Antibody substitutions at the surface of a Pseudomonas I78 family protein

The target is a Pseudomonas protein of the peptidase inhibitor I78 family, or possibly one domain of it. Its site spans a helix, the loop that follows, and neighboring strands.

Target sequence: MREDDPARFGPFSLTRKISMTNEEVLQTLAHLVGTRYVPELKGTICALTGRTRVVGPNEMSTRDYDAERIQIKADADLMIQSFAFN

The binder is an antibody Fv with heavy (HC) and light (LC) chains, each numbered sequentially.

Starting sequences: VH: QVQLQQSGPRLVRPSQTLSLTCAISGDSVSASNSLWSWIRQSPSRGLEWLGRTFYQSMWLNDYAVSVKSRITVNPDTSRNQFTLQLNSVTPEDTALYYCARNINKGNSLYPGFDYWGQGTLVTVSS VL: QSALTQPASVSGSPGQSITISCTGTSSEFGGDLEVSWYQQHPDKAPKVLLYEVSKRASGVSSRFSGSKSGNTASLTISGLQAEDQADYHCSSLDIFGRWVFGGGTKLTVL

Co-folded model of the target and the binder:
Amino acid sequence: MREDDPARFGPFSLTRKISMTNEEVLQTLAHLVGTRYVPELKGTICALTGRTRVVGPNEMSTRDYDAERIQIKADADLMIQSFAFN
Amino acid sequence: QVQLQQSGPRLVRPSQTLSLTCAISGDSVSASNSLWSWIRQSPSRGLEWLGRTFYQSMWLNDYAVSVKSRITVNPDTSRNQFTLQLNSVTPEDTALYYCARNINKGNSLYPGFDYWGQGTLVTVSS
Amino acid sequence: QSALTQPASVSGSPGQSITISCTGTSSEFGGDLEVSWYQQHPDKAPKVLLYEVSKRASGVSSRFSGSKSGNTASLTISGLQAEDQADYHCSSLDIFGRWVFGGGTKLTVL
């Protein structure tokens, strides 16, 4: 439980990792804007960002909302235009 | 018609900061499909891409590894321009500096750098 | 020490065809279609000629054509004219999405 579990948040837990924010993800992936999407890129994006859910431009995602899921937006020639989160 | 007009000092002393400005007409520095780069040219290294800035929901940057620790590229929306700052310069930074645009739009791949500034020869010496 | 290798110079006579090569590694050619070519006259900024390997930029003569086979891209200029005398640069996006350029080729029209 959140506040009732002091072992998870003990005063000596200085090695706790901080997950990348969506803004940090956008900056991390900025070099991909204007490059051609290939399916292998999803694994690279997972490795660069620590995110596990990445959806390509021609792929369907589940209908659930996920603020951390990366959506790759590309044009008809598969040039990456932007990244979104949902 | 897009035009890129450069300005800035032509002589910089070693260890100082090189600063150049690129003023844009015919496009907006914040246009979502436009990517704004600095590229330099020297006899020993030819053309060398340094970095870029562009706007997609926030301002983003991407820098070449060779200069990443020393470079900043900043937009200025109020003046419709973008700048290059290169810190801690040495004589090896002597080069002809260009600003340039890519377009990332529609059914086209990048058309390459379609508009270039006029170039600014920057000499780094004592 | 450019990333992409071009011959330092080529020459041809008016009316002839010439080809300039641009060779890189698979990491320097991040995709099959990411090649551009630039013409640069003395004291002028580079001007894009071709993009996506073979597509001509607006206003560029059909005398300029491009191709790529494996890790070698080529620019061909047919019907060589005096005004074609210039430096020619190739570029690509590497596997990290960063622009890399060739060392440039000086074309002399004899």

At the start, CDR-H2 lies along the target helix from E23 to H31, CDR-H3 meets target strand residues M79 to Q81, and LC E34 forms a salt bridge with target R36. All structures and outcomes here are computed predictions, plausible but untested by experiment. Each trial is compared with the reference, the best design up to that point.

1. What does HC M58L/L109P do, given that M58 in CDR-H2 rests against target E23 and L26, and L109 in CDR-H3 grazes target D77? The calculation disfavors the pair. No reliable pose emerges, and the two effects cannot be separated.

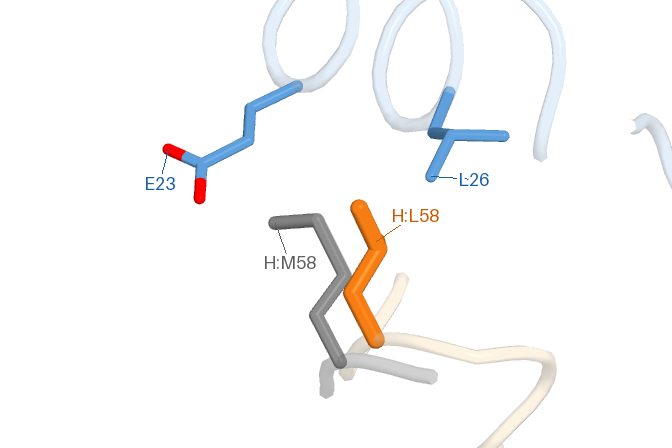
HC M58L beside target E23 and L26, with the old side chain gray, the new one orange and target residues blue. These views use one predicted model apiece and draw its polar contacts as dashes; the text counts only contacts that most of the models share.

2. LC F96 in CDR-L3 lightly touches target H31, so how does F96H fare? It is predicted to destabilize the complex greatly. The variant cannot be placed with confidence, but the position may need a more hydrophobic side chain than histidine.

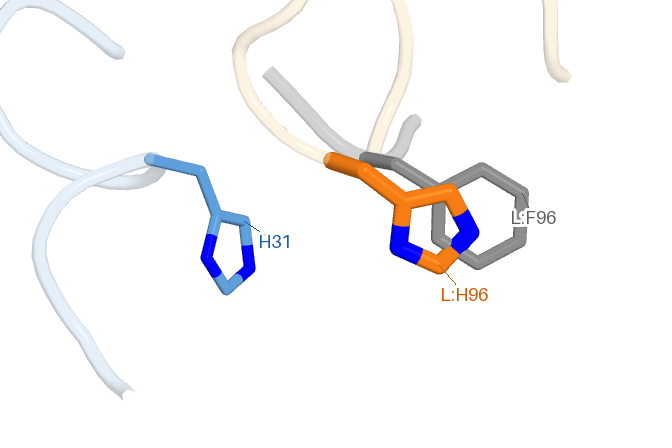
LC F96H beside target H31.

3. What about LC G97A, at the adjacent glycine that brushes target H31 and T35? This substitution is disfavored by the calculation and yields no dependable pose. Perhaps there is little room for a side chain, or the loop needs glycine's backbone freedom.

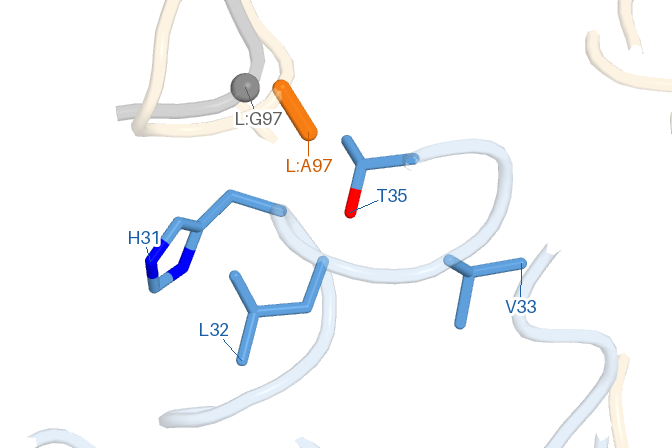
LC G97A with target H31, L32, V33 and T35.

4. HC L60 in CDR-H2 lies against target L26, Q27 and A30, while LC F96 skims target H31. What follows from HC L60F/LC F96T? The calculation strongly disfavors the combination and leaves its pose uncertain. Crowding at the helix or lost hydrophobic bulk in CDR-L3 could be responsible.

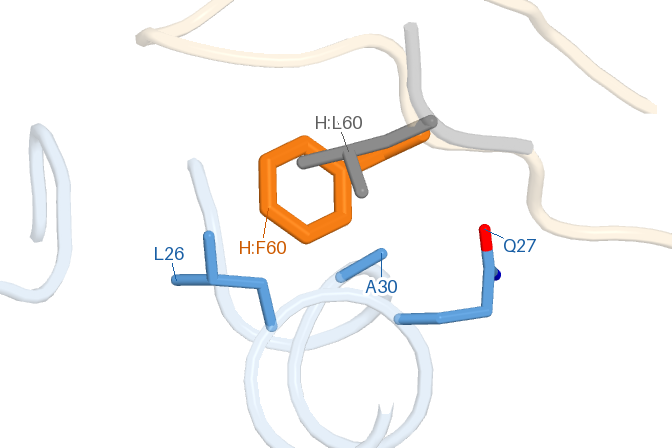
HC L60F with target L26, Q27 and A30.

5. How does HC N102Q fare, at a CDR-H3 position with no steady target contact? It is predicted to stabilize the complex and joins the reference. Glutamine makes no lasting contact either, so the contacts do not explain the gain.

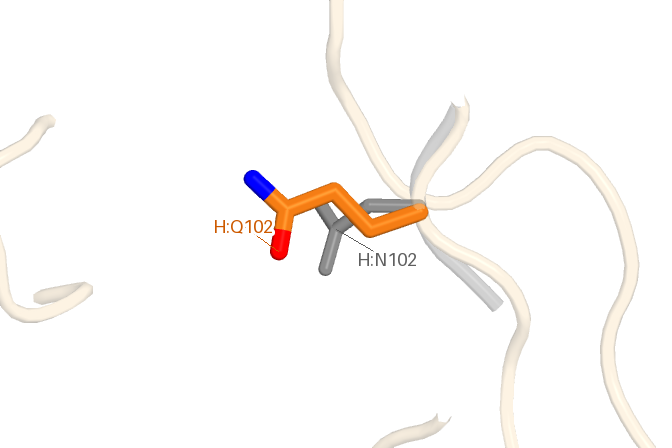
HC N102Q, with no target residue near enough to draw.

6. HC N61 in CDR-H2 hydrogen-bonds through its backbone to target Q27. What happens with N61D? A large destabilization is predicted, with no trustworthy pose. Aspartate could make the same backbone bond, so its charge, next to HC D62, is a plausible cause.

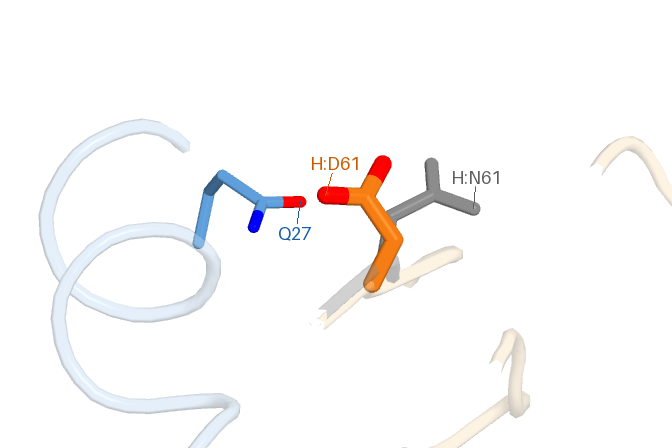
HC N61D beside target Q27.

7. What does LC L33H do in CDR-L1, where leucine leans on target R36? It is disfavored by the calculation. Histidine only grazes the arginine, suggesting that leucine better suits the hydrocarbon part of that long side chain.

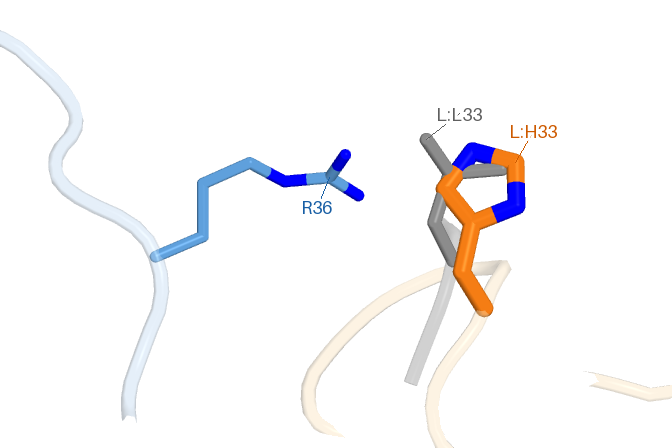
LC L33H beside target R36.

8. HC N104 in CDR-H3 hydrogen-bonds to target Q81 and the backbone of target I80. How does N104D compare? The calculation disfavors it heavily and settles on no clear pose. Aspartate has asparagine's shape but is charged and lacks its hydrogen-bond donor, which probably matters against this strand.

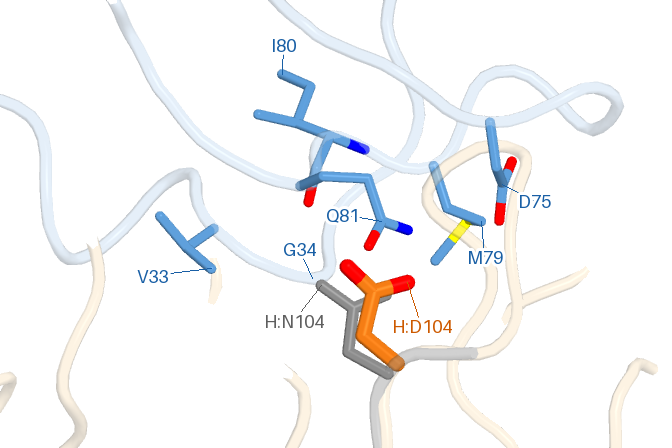
HC N104D with target residues including M79, I80 and Q81.

9. What comes of HC M58S, at the methionine lying against target E23 and L26? It is predicted to destabilize the complex severely, and its pose is unresolved. Serine is probably too short and polar to replace that packing. A need for methionine's reach would also fit trial 1.

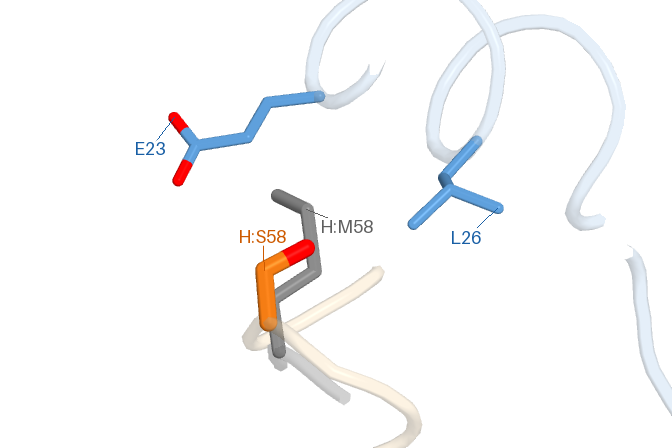
HC M58S with target E23 and L26.

10. In CDR-L3, LC L93 just reaches target G34 and T35, and LC F96 just reaches target H31. What does L93Y/F96L bring? The pair is favored by the calculation, and both enter the reference. Tyrosine sits against target T35 and hydrogen-bonds to the backbone of target R36, while leucine keeps the faint H31 contact. The new bond may help, though this trial cannot apportion the credit.

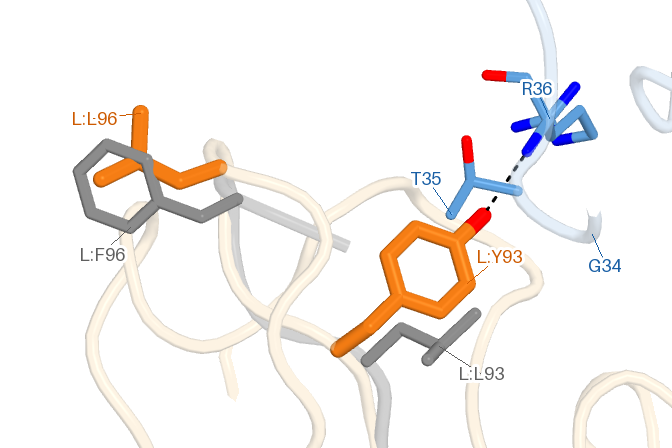
LC L93Y/F96L with target G34, T35 and R36.

11. HC F54 in CDR-H2 covers target A30 and V33. What is the effect of adding a hydroxyl with F54Y? The calculation strongly disfavors it. The pose shifts and the ring meets target Y65 instead, while HC Q56 loses its packing against target S82. The original nonpolar patch probably accommodates a hydroxyl poorly.

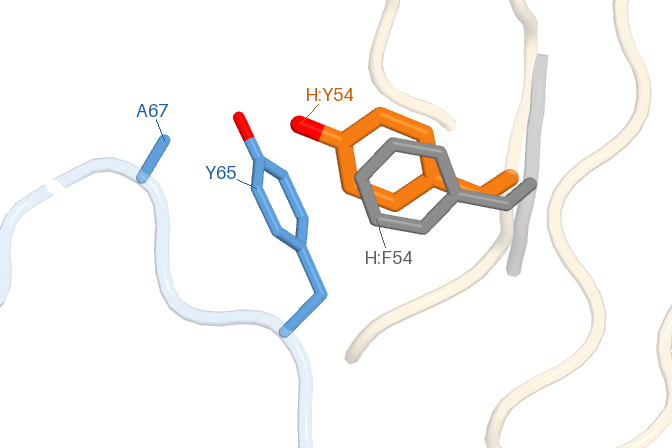
HC F54Y with target Y65 and A67.

12. What does HC L109P do alone, now that the leucine rests on target M79? Predicted stability is about the same, and the reference stays. Proline has no steady target contact, but the HC G106 backbone gains a hydrogen bond to target D75, possibly compensating. This points to HC M58L as the liability in trial 1, although the background differs.

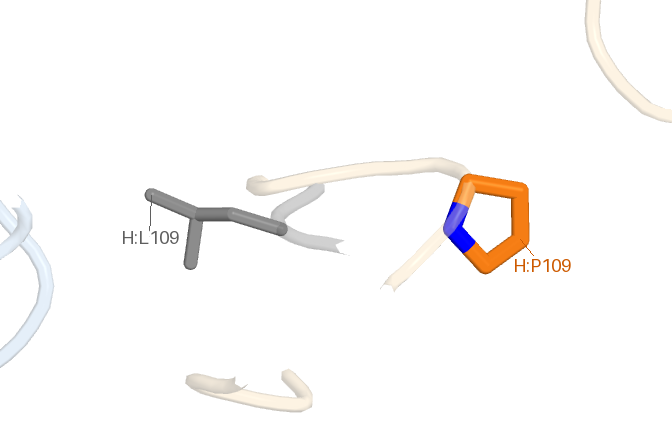
HC L109P, with no target residue near enough to draw.

13. LC Y93 contacts target T35 and bonds to the backbone of target R36. What if Y93F removes its hydroxyl? The substitution is predicted to destabilize the complex. Phenylalanine lies against target G34 and T35 but cannot make the bond, which suggests that the hydroxyl itself contributes.

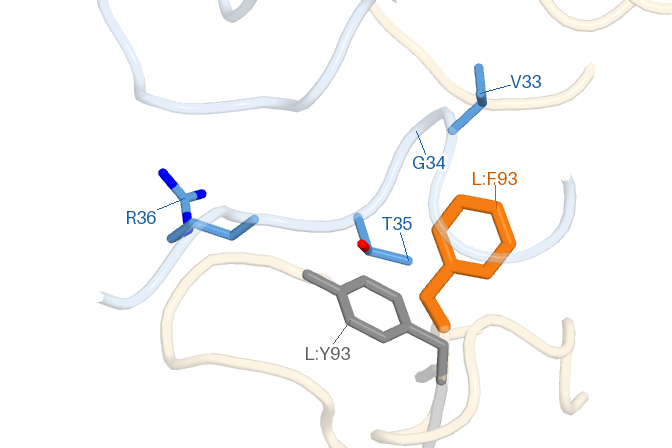
LC Y93F with target V33, G34, T35 and R36.

14. HC Y110 in CDR-H3 began against target M79 but has no steady contact in the reference. How does Y110R fare? The calculation favors it, making this variant the reference. Arginine forms salt bridges with target D75 and D77, and HC Q102 gains a hydrogen bond to the backbone of target G34. A long, positive side chain seems well matched to this acidic pair.

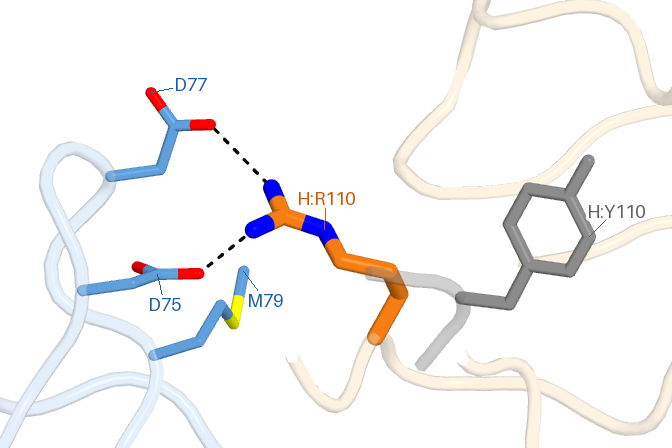
HC Y110R with target D75, D77 and M79.

15. HC L109 now nestles against target G34 and Q81, with a backbone hydrogen bond to the latter. What does L109Q do here? A less stable complex is predicted. Glutamine holds no steady contact and HC P111 leaves target M79, although HC N104 regains its bonds to target I80 and Q81. Those gains apparently do not replace leucine's packing.

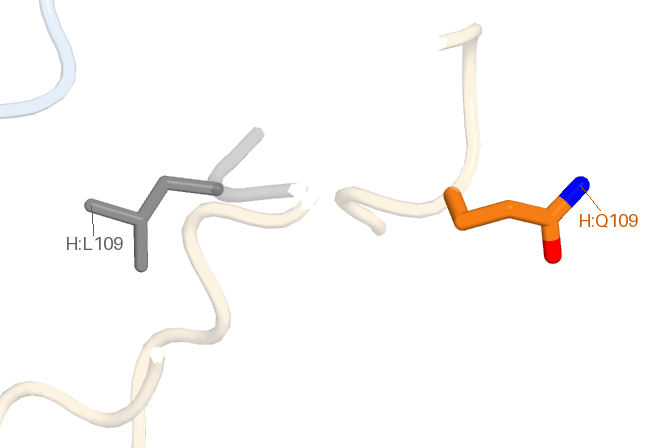
HC L109Q, with no target residue near enough to draw.

16. What if HC L109G removes the side chain that meets target G34 and Q81? This too is disfavored by the calculation. Glycine merely brushes target D77, and despite some gains elsewhere, HC R110 loses its bridge to D77 and HC Q102 its bond to target G34. Leucine may support this arrangement of the loop, a role it need not have had when proline was tolerated.

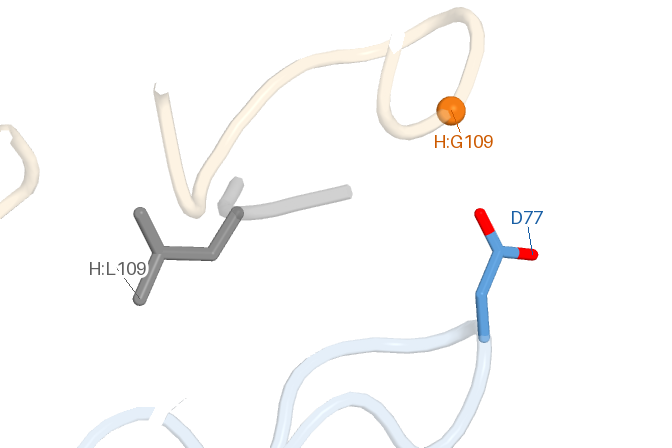
HC L109G beside target D77.

17. LC G97 still lightly touches target H31 and T35, so what happens with G97Y? It is predicted to destabilize the complex greatly. The pose shifts, tyrosine finds no steady partner, and HC Q102 and L109 lose their contacts with target G34, though HC L60 and N104 gain others. Together with the alanine result, this suggests that the position has little tolerance for a side chain.

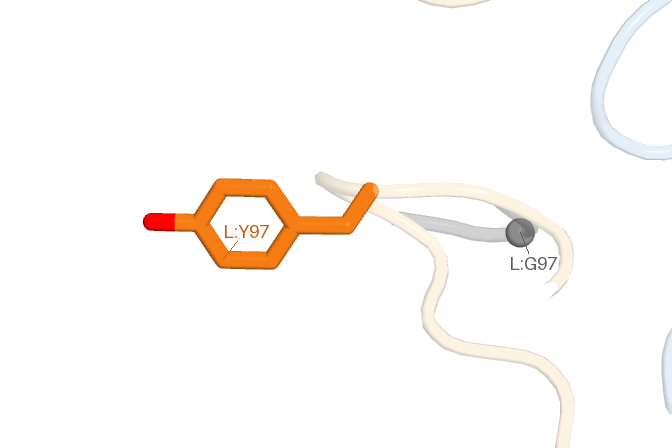
LC G97Y, with no target residue near enough to draw.

The best design overall comes from trial 14 and carries HC N102Q/Y110R and LC L93Y/F96L. The calculation strongly favors it over the start and models its interface with confidence.

Final sequences: VH: QVQLQQSGPRLVRPSQTLSLTCAISGDSVSASNSLWSWIRQSPSRGLEWLGRTFYQSMWLNDYAVSVKSRITVNPDTSRNQFTLQLNSVTPEDTALYYCARQINKGNSLRPGFDYWGQGTLVTVSS VL: QSALTQPASVSGSPGQSITISCTGTSSEFGGDLEVSWYQQHPDKAPKVLLYEVSKRASGVSSRFSGSKSGNTASLTISGLQAEDQADYHCSSYDILGRWVFGGGTKLTVL

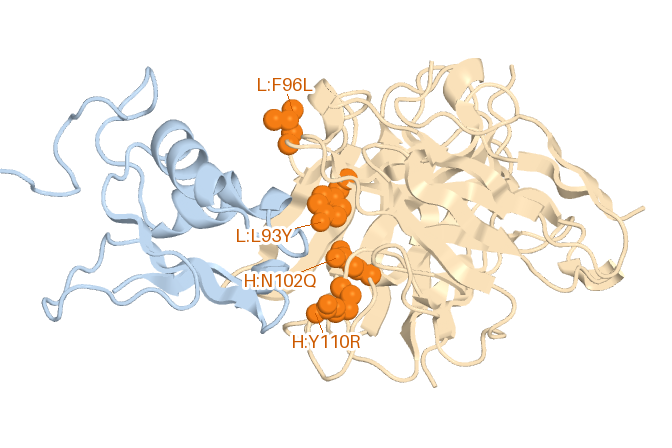
The whole final complex, with the target pale blue, the binder pale orange and side chains that differ from the start as orange spheres.

What, then, does this target want from a binder? Along its helix and adjoining loop, the predictions favor hydrophobic packing from HC F54, M58 and L60, with HC R52 hydrogen-bonding to the backbone of target A30 and V33. At the strands, they favor arginine at HC 110 facing target D75 and D77, leucine beside it at HC 109, and glutamine at HC 102. Around target R36, they favor leucine at LC 33 and a hydrogen-bonding tyrosine at LC 93, alongside salt bridges from LC E34 and E52.

The predictions also favor keeping glycine at LC 97 and a hydrophobic residue at LC 96. They argue against aspartate at HC 61 or 104, a hydroxyl on HC F54, and a short polar side chain at HC 58.